Nanobody design against a bacterial DUF3052 protein

The target is a bacterial DUF3052 domain-containing protein. Its binding site spans helices, strands and loops, with hydrophobic patches beside charged side chains. All structures and binding effects described here are computed predictions, and they may be mistaken.

Target sequence: MTPLFKKLNYKGQEQILVVNAPESFKKELDALAQSTEVIIYSDSAKPEAVTFALCFVMTQAEIDRFISTVERKLPGDVVIWICYPKASSKRYKCDFNRDTGFGILGDYGLEAVRQVAIDEDWSALRFRKVEYIKNITRRESFALTKEAKRRTNRRGE

Starting nanobody (VHH): QVQLQESGGGLVQAGGSLRLSCAASGSISSIQAMGWYRQAPGKEREQVAGITVFGGTYYADSVKGRFTISRDNDTVYLQMNSLKPEDTAVYYCAAARRMFTSDSSGAAYWGQGTQVTVSS

Folding the sequences together gives this model.
Amino acid sequence: MTPLFKKLNYKGQEQILVVNAPESFKKELDALAQSTEVIIYSDSAKPEAVTFALCFVMTQAEIDRFISTVERKLPGDVVIWICYPKASSKRYKCDFNRDTGFGILGDYGLEAVRQVAIDEDWSALRFRKVEYIKNITRRESFALTKEAKRRTNRRGE
Amino acid sequence: QVQLQESGGGLVQAGGSLRLSCAASGSISSIQAMGWYRQAPGKEREQVAGITVFGGTYYADSVKGRFTISRDNDTVYLQMNSLKPEDTAVYYCAAARRMFTSDSSGAAYWGQGTQVTVSS
Repeated sequence: MTPLFKKLNYKGQEQILVVNAPESFKKELDALAQSTEVIIYSDSAKPEAVTFALCFVMTQAEIDRFISTVERKLPGDVVIWICYPKASSKRYKCDFNRDTGFGILGDYGLEAVRQVAIDEDWSALRFRKVEYIKNITRRESFALTKEAKRRTNRRGE
Repeated sequence: QVQLQESGGGLVQAGGSLRLSCAASGSISSIQAMGWYRQAPGKEREQVAGITVFGGTYYADSVKGRFTISRDNDTVYLQMNSLKPEDTAVYYCAAARRMFTSDSSGAAYWGQGTQVTVSS
């Protein structure tokens, strides 16, 4: 397990799903493949047994496609990483930013829980199904959901 | 085994347009990106545009706003508008298991290339 995958909360999952990785990520995938089955996304892939997913995106439409075709089929408390170009990247741009691109995931019951730098060009944001976050501290839960924000704002006087 | 069939090159005057096509066949289920590279005489092959499995697009700065990549099933198109003499090159279709972030590294399948010549 590489230092990067330790930061990505990899815990020895038997299978991981990877969508649209850049060439710069090949070495990380090759290293992980020594101990885990790495499934490369295709329309014929059946991800029902996967509990760890990485999706590289550059557009809002790709986030929406990931939700509708992949995420909705993933069971349980899956570790989900959406990887996107950093604002500081000289090579890659995306058509969204952190504040605008990921808010829609809250509408689908997902909360952002951790951000990790992959390299100089790519950042990763971990998402978790909100139903599993209730076992985390109340402060983090209130900061993460639309519903919790509405309830805390009313009490914040 | 992935086969790529290119078409649409030719001679055009500056300011004109061309549309390139690339049809992919064979073992394409693992392809995560398709796109176009070009190589002018005496220069290294450079990435022009790409499209991902979820439909994300990316472009070289030199062609942004003039070139548009699109995909219909297993066929990728490059619409080239406002062509300039410096766009003259052999254009290669490529298909790869990972996004194109560098020059050809041997991790991709390539077409035979189609010549685009832009006269002034």

Numbering is sequential along each chain, and all substitutions are in the binder, whose three binding loops are CDR1, CDR2 and CDR3. The starting nanobody is the current lead until a variant outscores it.

Problem: What happens with leucine in place of Phe54 in CDR2 and isoleucine in place of Met99 in CDR3?

Solution: The variant is far inferior by the score. In the current lead, Phe54 nestles among target Val19, Tyr41, Cys55, Glu62, Arg65, Phe66 and Val70, while Met99 lies against target Asn20, Pro22, Met58 and Trp122. Both replacements remain hydrophobic, yet the variant cannot be placed reliably, leaving no new contacts to explain the loss.

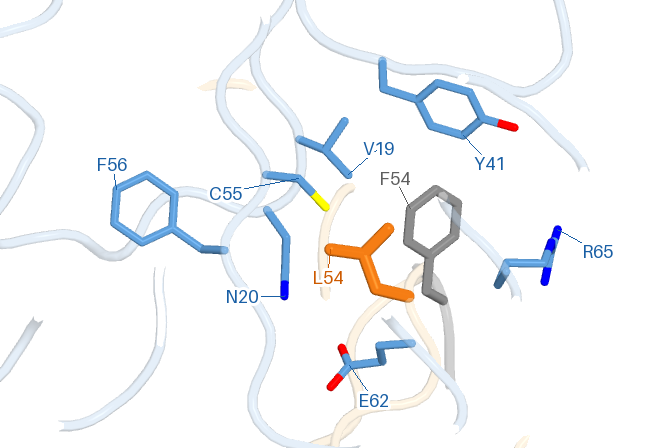
Leucine (orange) in place of Phe54 (gray), overlaid on the earlier pose, with target residues including Val19, Tyr41 and Arg65 in blue. These views use one predicted model apiece and draw its polar contacts as dashes; only those that persist from model to model count as bonds in the text.

Problem: How does CDR2 respond to valine in place of Thr52 and tyrosine in place of Phe54?

Solution: By the score this pair is far inferior, and no dependable binding arrangement emerges. Thr52 touches target Asn20 and hydrogen-bonds to target Glu62. Valine has a similar shape but lacks the hydroxyl, while tyrosine brings a hydroxyl into a largely hydrophobic pocket. Either could be costly.

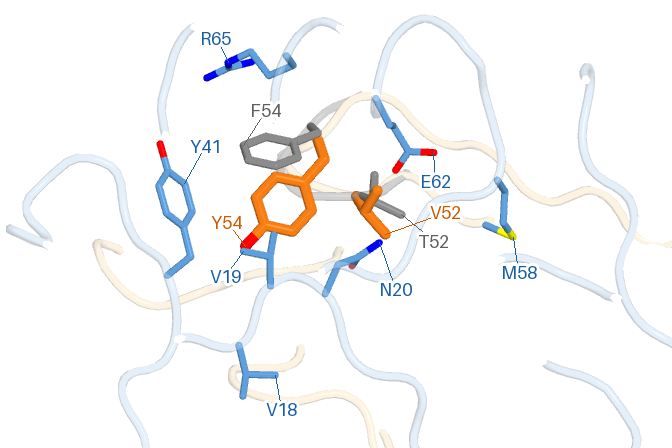
Tyr54 and Val52 on the earlier pose, near target Asn20, Tyr41 and Glu62.

Problem: What about glutamine in place of Phe54 and lysine in place of Gly56?

Solution: The result is greatly inferior by the score, with its position on the target unresolved. A polar amide probably suits the phenylalanine's pocket poorly. Gly56 of CDR2 only grazes target Thr59 and Glu62, and there may be little room for lysine.

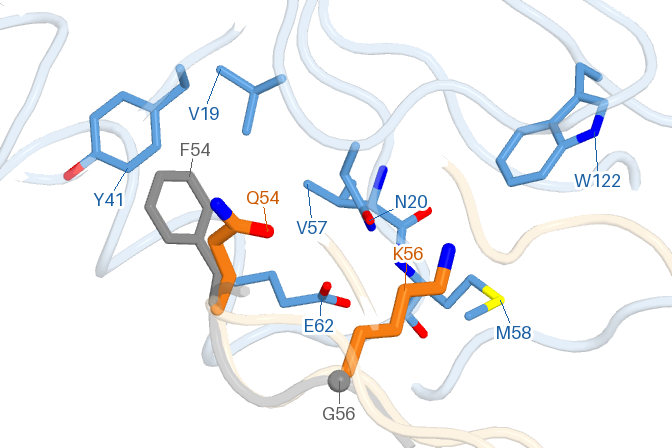
Gln54 and Lys56 on the earlier pose, beside target Val19, Met58 and Glu62.

Problem: What follows from isoleucine in place of Tyr58 in CDR2 and threonine in place of Arg98 in CDR3?

Solution: The score rates this far inferior. Ile58 still meets target Met58, as tyrosine does. Arg98 stretches along target Ala21, Pro22, Glu23 and Lys26, forming a salt bridge with Glu23, whereas threonine reaches only Pro22 and Glu23. Binder Met99 also loses its backbone hydrogen bond to that glutamate. Reduced coverage of this stretch may contribute.

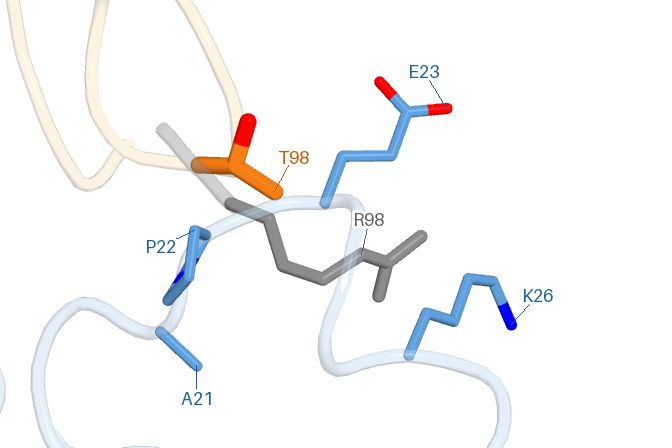
Threonine in place of Arg98, with target Ala21, Pro22, Glu23 and Lys26.

Problem: How do aspartate in place of Phe54 and serine in place of Ala107 fare?

Solution: They are far inferior by the score and yield no trustworthy complex. Ala107 of CDR3 merely brushes target Glu23, so suspicion falls more on Asp54, which would bring a charge near target Val19 and Phe66.

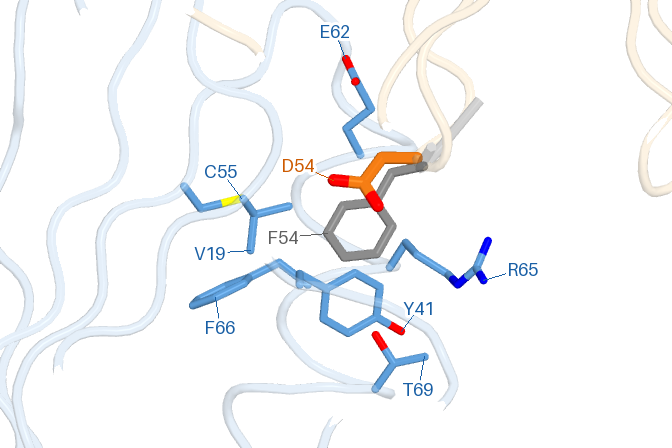
Asp54 on the earlier pose, among target Val19, Glu62 and Phe66.

Problem: What is the effect of lysine in place of Gln32 in CDR1 and aspartate in place of Arg98?

Solution: This trial is inferior by a wide margin in score, and its placement is uncertain. Gln32 rests on target Asn20 and Ile40 and hydrogen-bonds to the target backbone at Asn20 and Tyr41. Its amide can both donate and accept hydrogen bonds, whereas lysine's side chain only donates. Asp98 may also repel target Glu23.

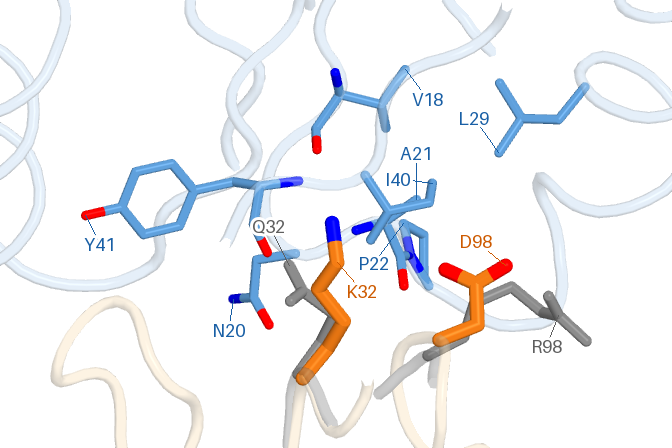
Asp98 and Lys32 on the earlier pose, with target Asn20, Pro22 and Ile40.

Problem: What comes of asparagine in place of Ser29 in CDR1 and alanine in place of Val53 in CDR2?

Solution: The pair proves far inferior by the score and has no settled position. Ser29 only skims target Tyr41 and Ser42, but Val53 leans on that tyrosine. Trimming it to alanine plausibly removes useful hydrophobic support.

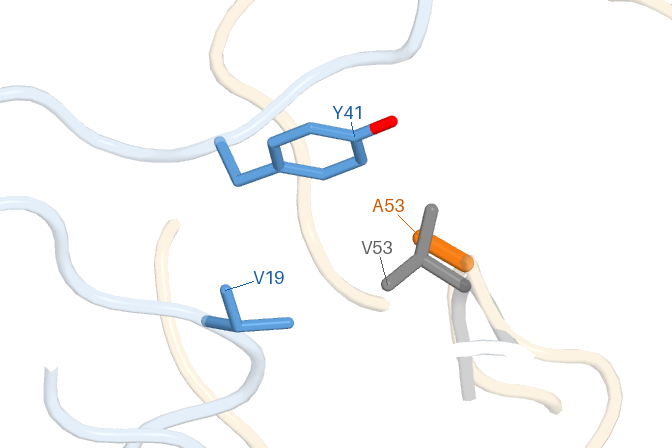
Alanine in place of Val53, beside target Val19 and Tyr41.

Problem: What happens with leucine in place of Phe54 and tyrosine in place of Arg98?

Solution: The variant is superior by the score and becomes the current lead, carrying both substitutions forward. Leu54 reaches less of the pocket than phenylalanine but retains target Val19, Glu62, Arg65 and Phe66. Tyr98 covers the same target residues as arginine, giving up the salt bridge to Glu23 but removing a positive charge beside Lys26. Binder Met99 gains contact with target Phe56 and loses its backbone bond to target Glu23. Broad coverage without repulsion may explain the gain, though neither substitution is tested alone.

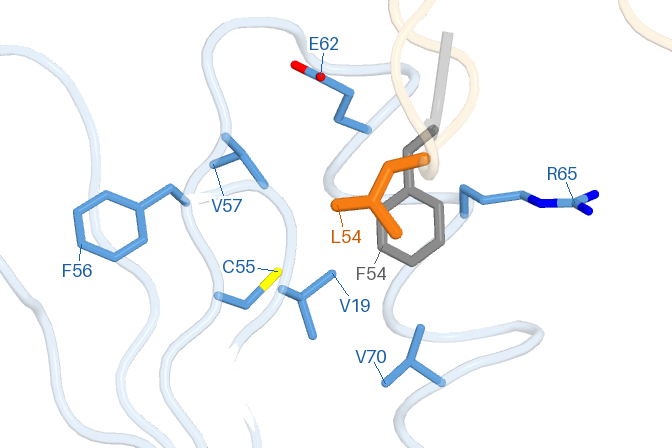
Leucine in place of Phe54, among target Val19, Glu62 and Arg65.

Problem: How about asparagine in place of Leu54 and aspartate in place of Gly56?

Solution: Against the current lead this is far inferior by the score, and no reliable complex is predicted. Asparagine approaches leucine in size but is polar, probably a poor match for target Val19 and Phe66. Asp56 would also put negative charge near target Glu62.

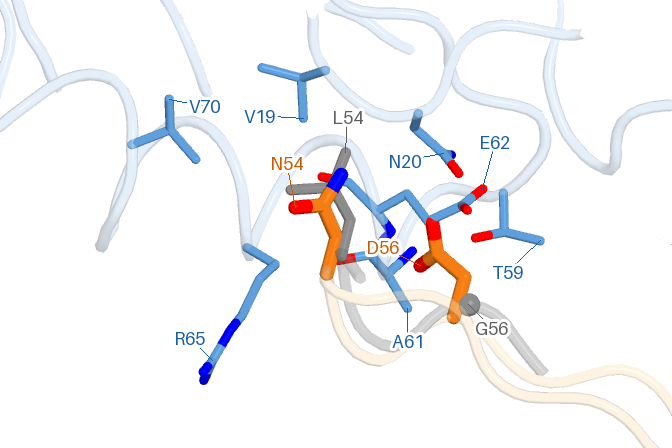
Asn54 and Asp56 on the earlier pose, near target Val19, Thr59 and Glu62.

Problem: What do phenylalanine in place of Ser30 in CDR1 and proline in place of Thr52 do?

Solution: They make the design far inferior by the score. Despite its size, Phe30 only grazes target Ile40, just as serine does. Pro52 scarcely reaches target Asn20 and Glu62, and the loss of threonine's hydrogen bond to the latter is a likely cost.

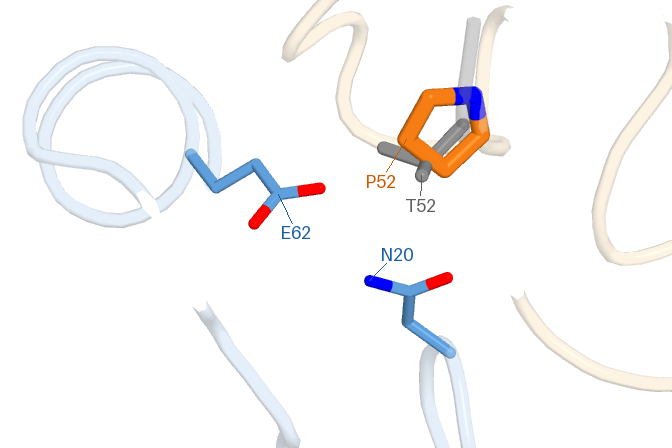
Proline in place of Thr52, with target Asn20 and Glu62.

Problem: How does the design fare with arginine in place of Tyr58 and glycine in place of Tyr98?

Solution: It is greatly inferior by the score. Tyr58 has no consistent target contact in the current lead, and arginine only brushes target Met58. Gly98 trades the ring's broad coverage for a faint touch on target Ala21, and binder Met99 loses target Pro22. New contacts from binder Thr52 to target Glu62 and binder Met99 to target Val57 apparently cannot compensate.

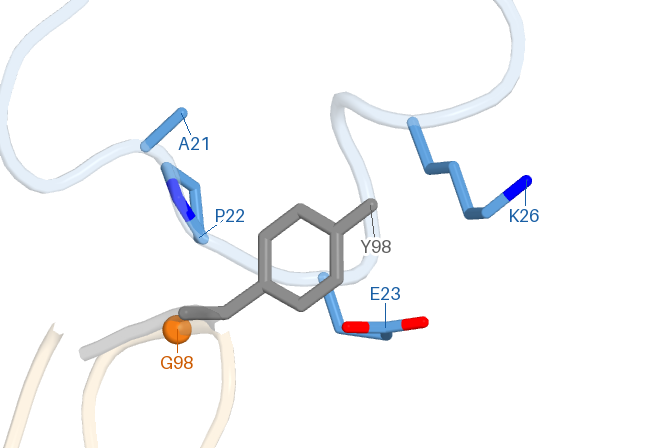
Glycine in place of Tyr98, facing target Ala21, Pro22, Glu23 and Lys26.

Problem: What results from valine in place of Thr52 and glutamine in place of Leu54?

Solution: The score finds this far inferior, and the binding geometry is unresolved. Valine cannot supply threonine's hydrogen bond to target Glu62, and glutamine makes a hydrophobic contact polar. Both may matter.

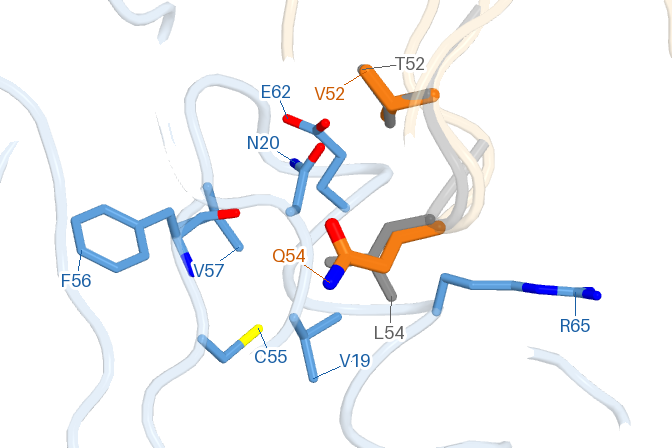
Gln54 and Val52 on the earlier pose, beside target Val19, Asn20 and Glu62.

Problem: What about arginine in place of Gly55 in CDR2 and lysine in place of Tyr98?

Solution: Far inferior by the score, this variant cannot be positioned with confidence. Gly55 lightly touches target Glu62, but an arginine here could also meet the like charge of target Arg65. Lys98 removes the ring and may repel target Lys26.

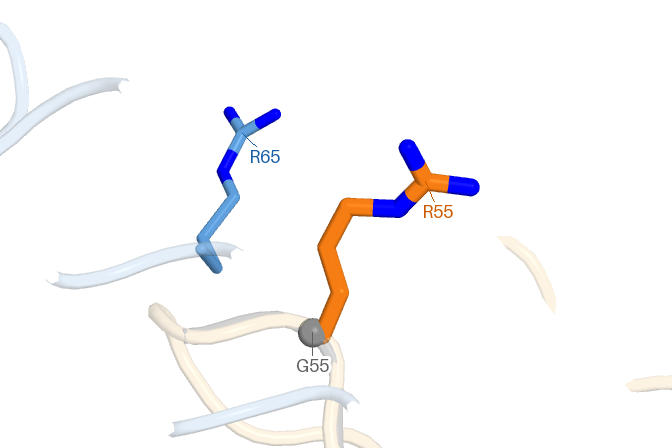
Arg55 on the earlier pose, next to target Arg65.

Problem: How do asparagine in place of Gly56 and arginine in place of Tyr98 compare with the current lead?

Solution: They are far inferior by the score, with no dependable placement. Arginine may restore the repulsion from target Lys26. Since the starting nanobody accommodates Arg98, however, crowding by Asn56 near target Thr59 and Glu62 is also plausible.

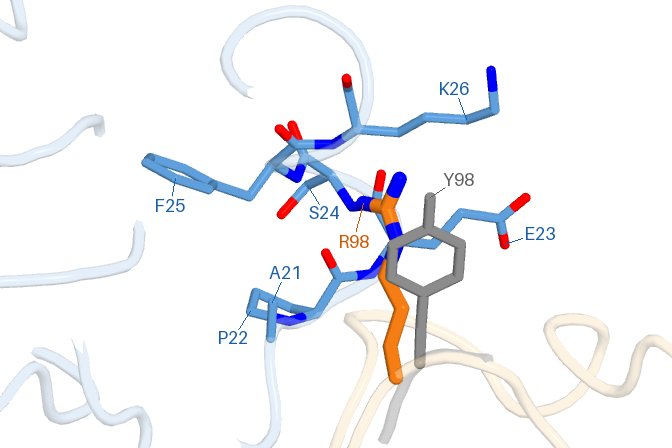
Arg98 on the earlier pose, along target Pro22, Glu23 and Lys26.

Problem: What follows from asparagine in place of Gly55 and serine in place of Gly56?

Solution: By the score the design is far inferior. Where the glycines hardly touch the target, Asn55 now rests on target Arg65 and Ser56 on target Glu62. Meanwhile binder Gln32 and Thr52 lose their packing against target Asn20. The added side chains may shift the loop, so new contacts come at the expense of existing ones.

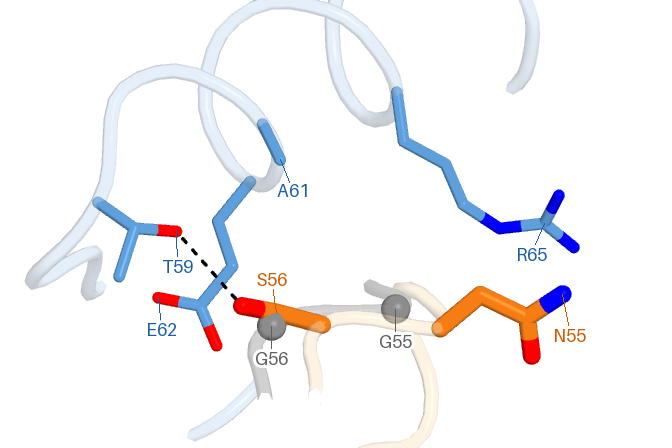
Ser56 and Asn55 replacing glycines, with target Thr59, Glu62 and Arg65.

Problem: What happens in CDR3 with aspartate in place of Tyr98 and serine in place of Thr101?

Solution: The outcome is far inferior by the score, and no clear complex emerges. Aspartate removes the ring and would put negative charge beside target Glu23. That seems a likelier cause than losing a methyl group from Thr101, which touches target Tyr92.

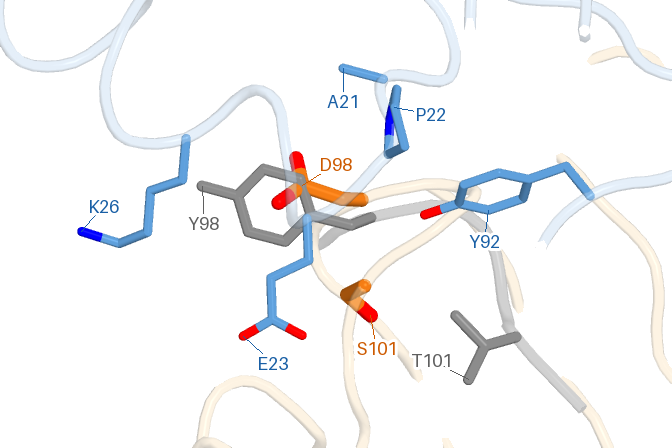
Asp98 and Ser101 on the earlier pose, with target Glu23, Lys26 and Tyr92.

Problem: What comes of isoleucine in place of Met99 and serine in place of Thr101?

Solution: This pair is superior by the score, and both substitutions join the current lead. Ile99 drops target Phe56 but keeps target Asn20, Pro22, Met58 and Trp122, along with the backbone hydrogen bond to target Ala21. Ser101 still touches target Tyr92, and binder Ser102 gains hydrogen bonds to the target backbone at Lys90 and Arg91. These may outweigh the packing that binder Gln32, Thr52 and Val53 lose against target Asn20. Leu54 and Ile99 fare badly together in the first trial, so their value appears to depend on neighbouring residues.

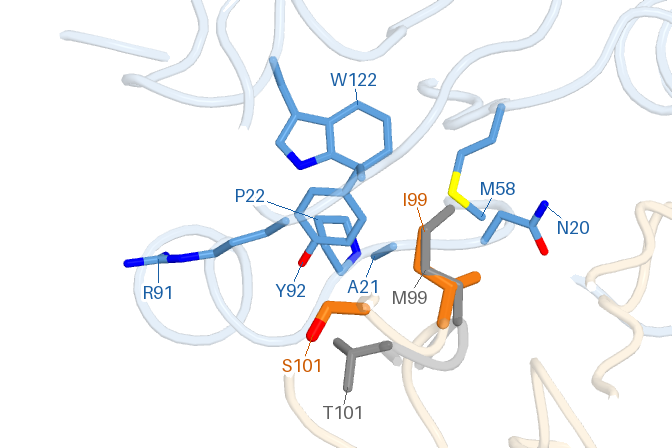
Isoleucine in place of Met99 and serine in place of Thr101, with target Pro22, Met58, Tyr92 and Trp122.

Problem: What is the effect of phenylalanine in place of Leu54 and arginine in place of Ser101?

Solution: The variant is far inferior by the score and lacks a reliable placement. Phenylalanine fits the pocket in the starting nanobody, though it may not here. A bulky, positive Arg101 beside target Tyr92 could disturb the bonds to target Lys90 and Arg91, but the two effects cannot be separated.

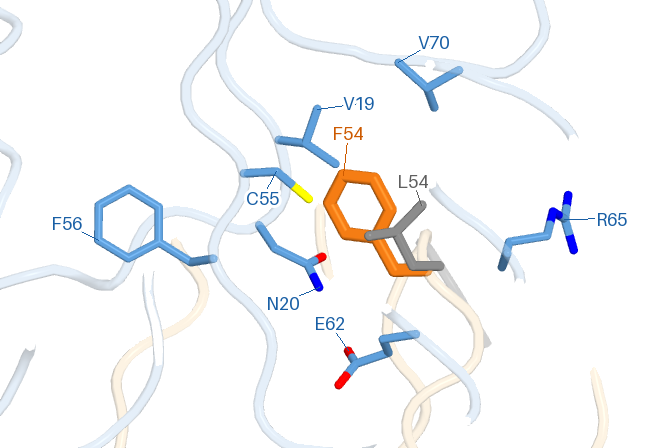
Phe54 on the earlier pose, among target Val19, Glu62 and Arg65.

The best design overall carries Leu54, Tyr98, Ile99 and Ser101. It is far superior to the starting nanobody by the score, and its interface is predicted with confidence.

Final sequence: QVQLQESGGGLVQAGGSLRLSCAASGSISSIQAMGWYRQAPGKEREQVAGITVLGGTYYADSVKGRFTISRDNDTVYLQMNSLKPEDTAVYYCAAARYIFSSDSSGAAYWGQGTQVTVSS

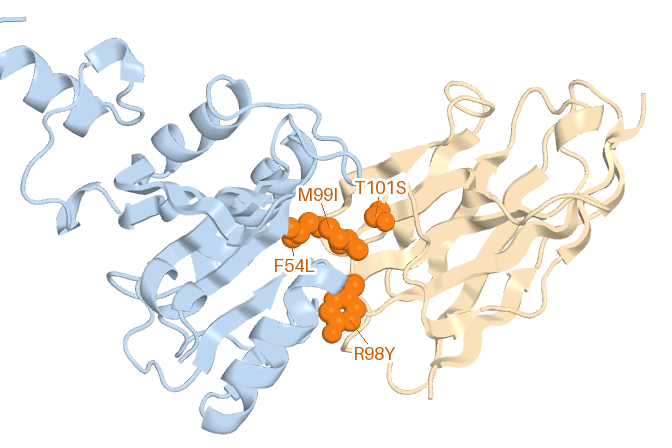
The whole final complex, with the target pale blue, the binder pale orange and the side chains that differ from the start as orange spheres.

The predictions favor a binder with two hydrophobic anchors: Leu54 against target Val19 and Phe66, and Ile99 against target Pro22, Met58 and Trp122. They prefer a large, neutral Tyr98 across target Ala21 to Lys26, and a small Ser101 beside target Tyr92, with binder Ser102 bonding to the neighbouring target backbone and binder Asp103 resting on target Arg91. They also favor keeping the amide of binder Gln32 for the target backbone, the hydroxyl of binder Thr52 for target Glu62, and the hydrophobic binder Val53 for target Tyr41.

Designs predicted to bind well avoid polar or charged side chains at binder position 54, replacements for the glycines at 55 and 56, small or acidic residues at 98, and perhaps bulk or positive charge at 101. Because every trial changes two residues, these preferences are inferences, best applied in the combination found here.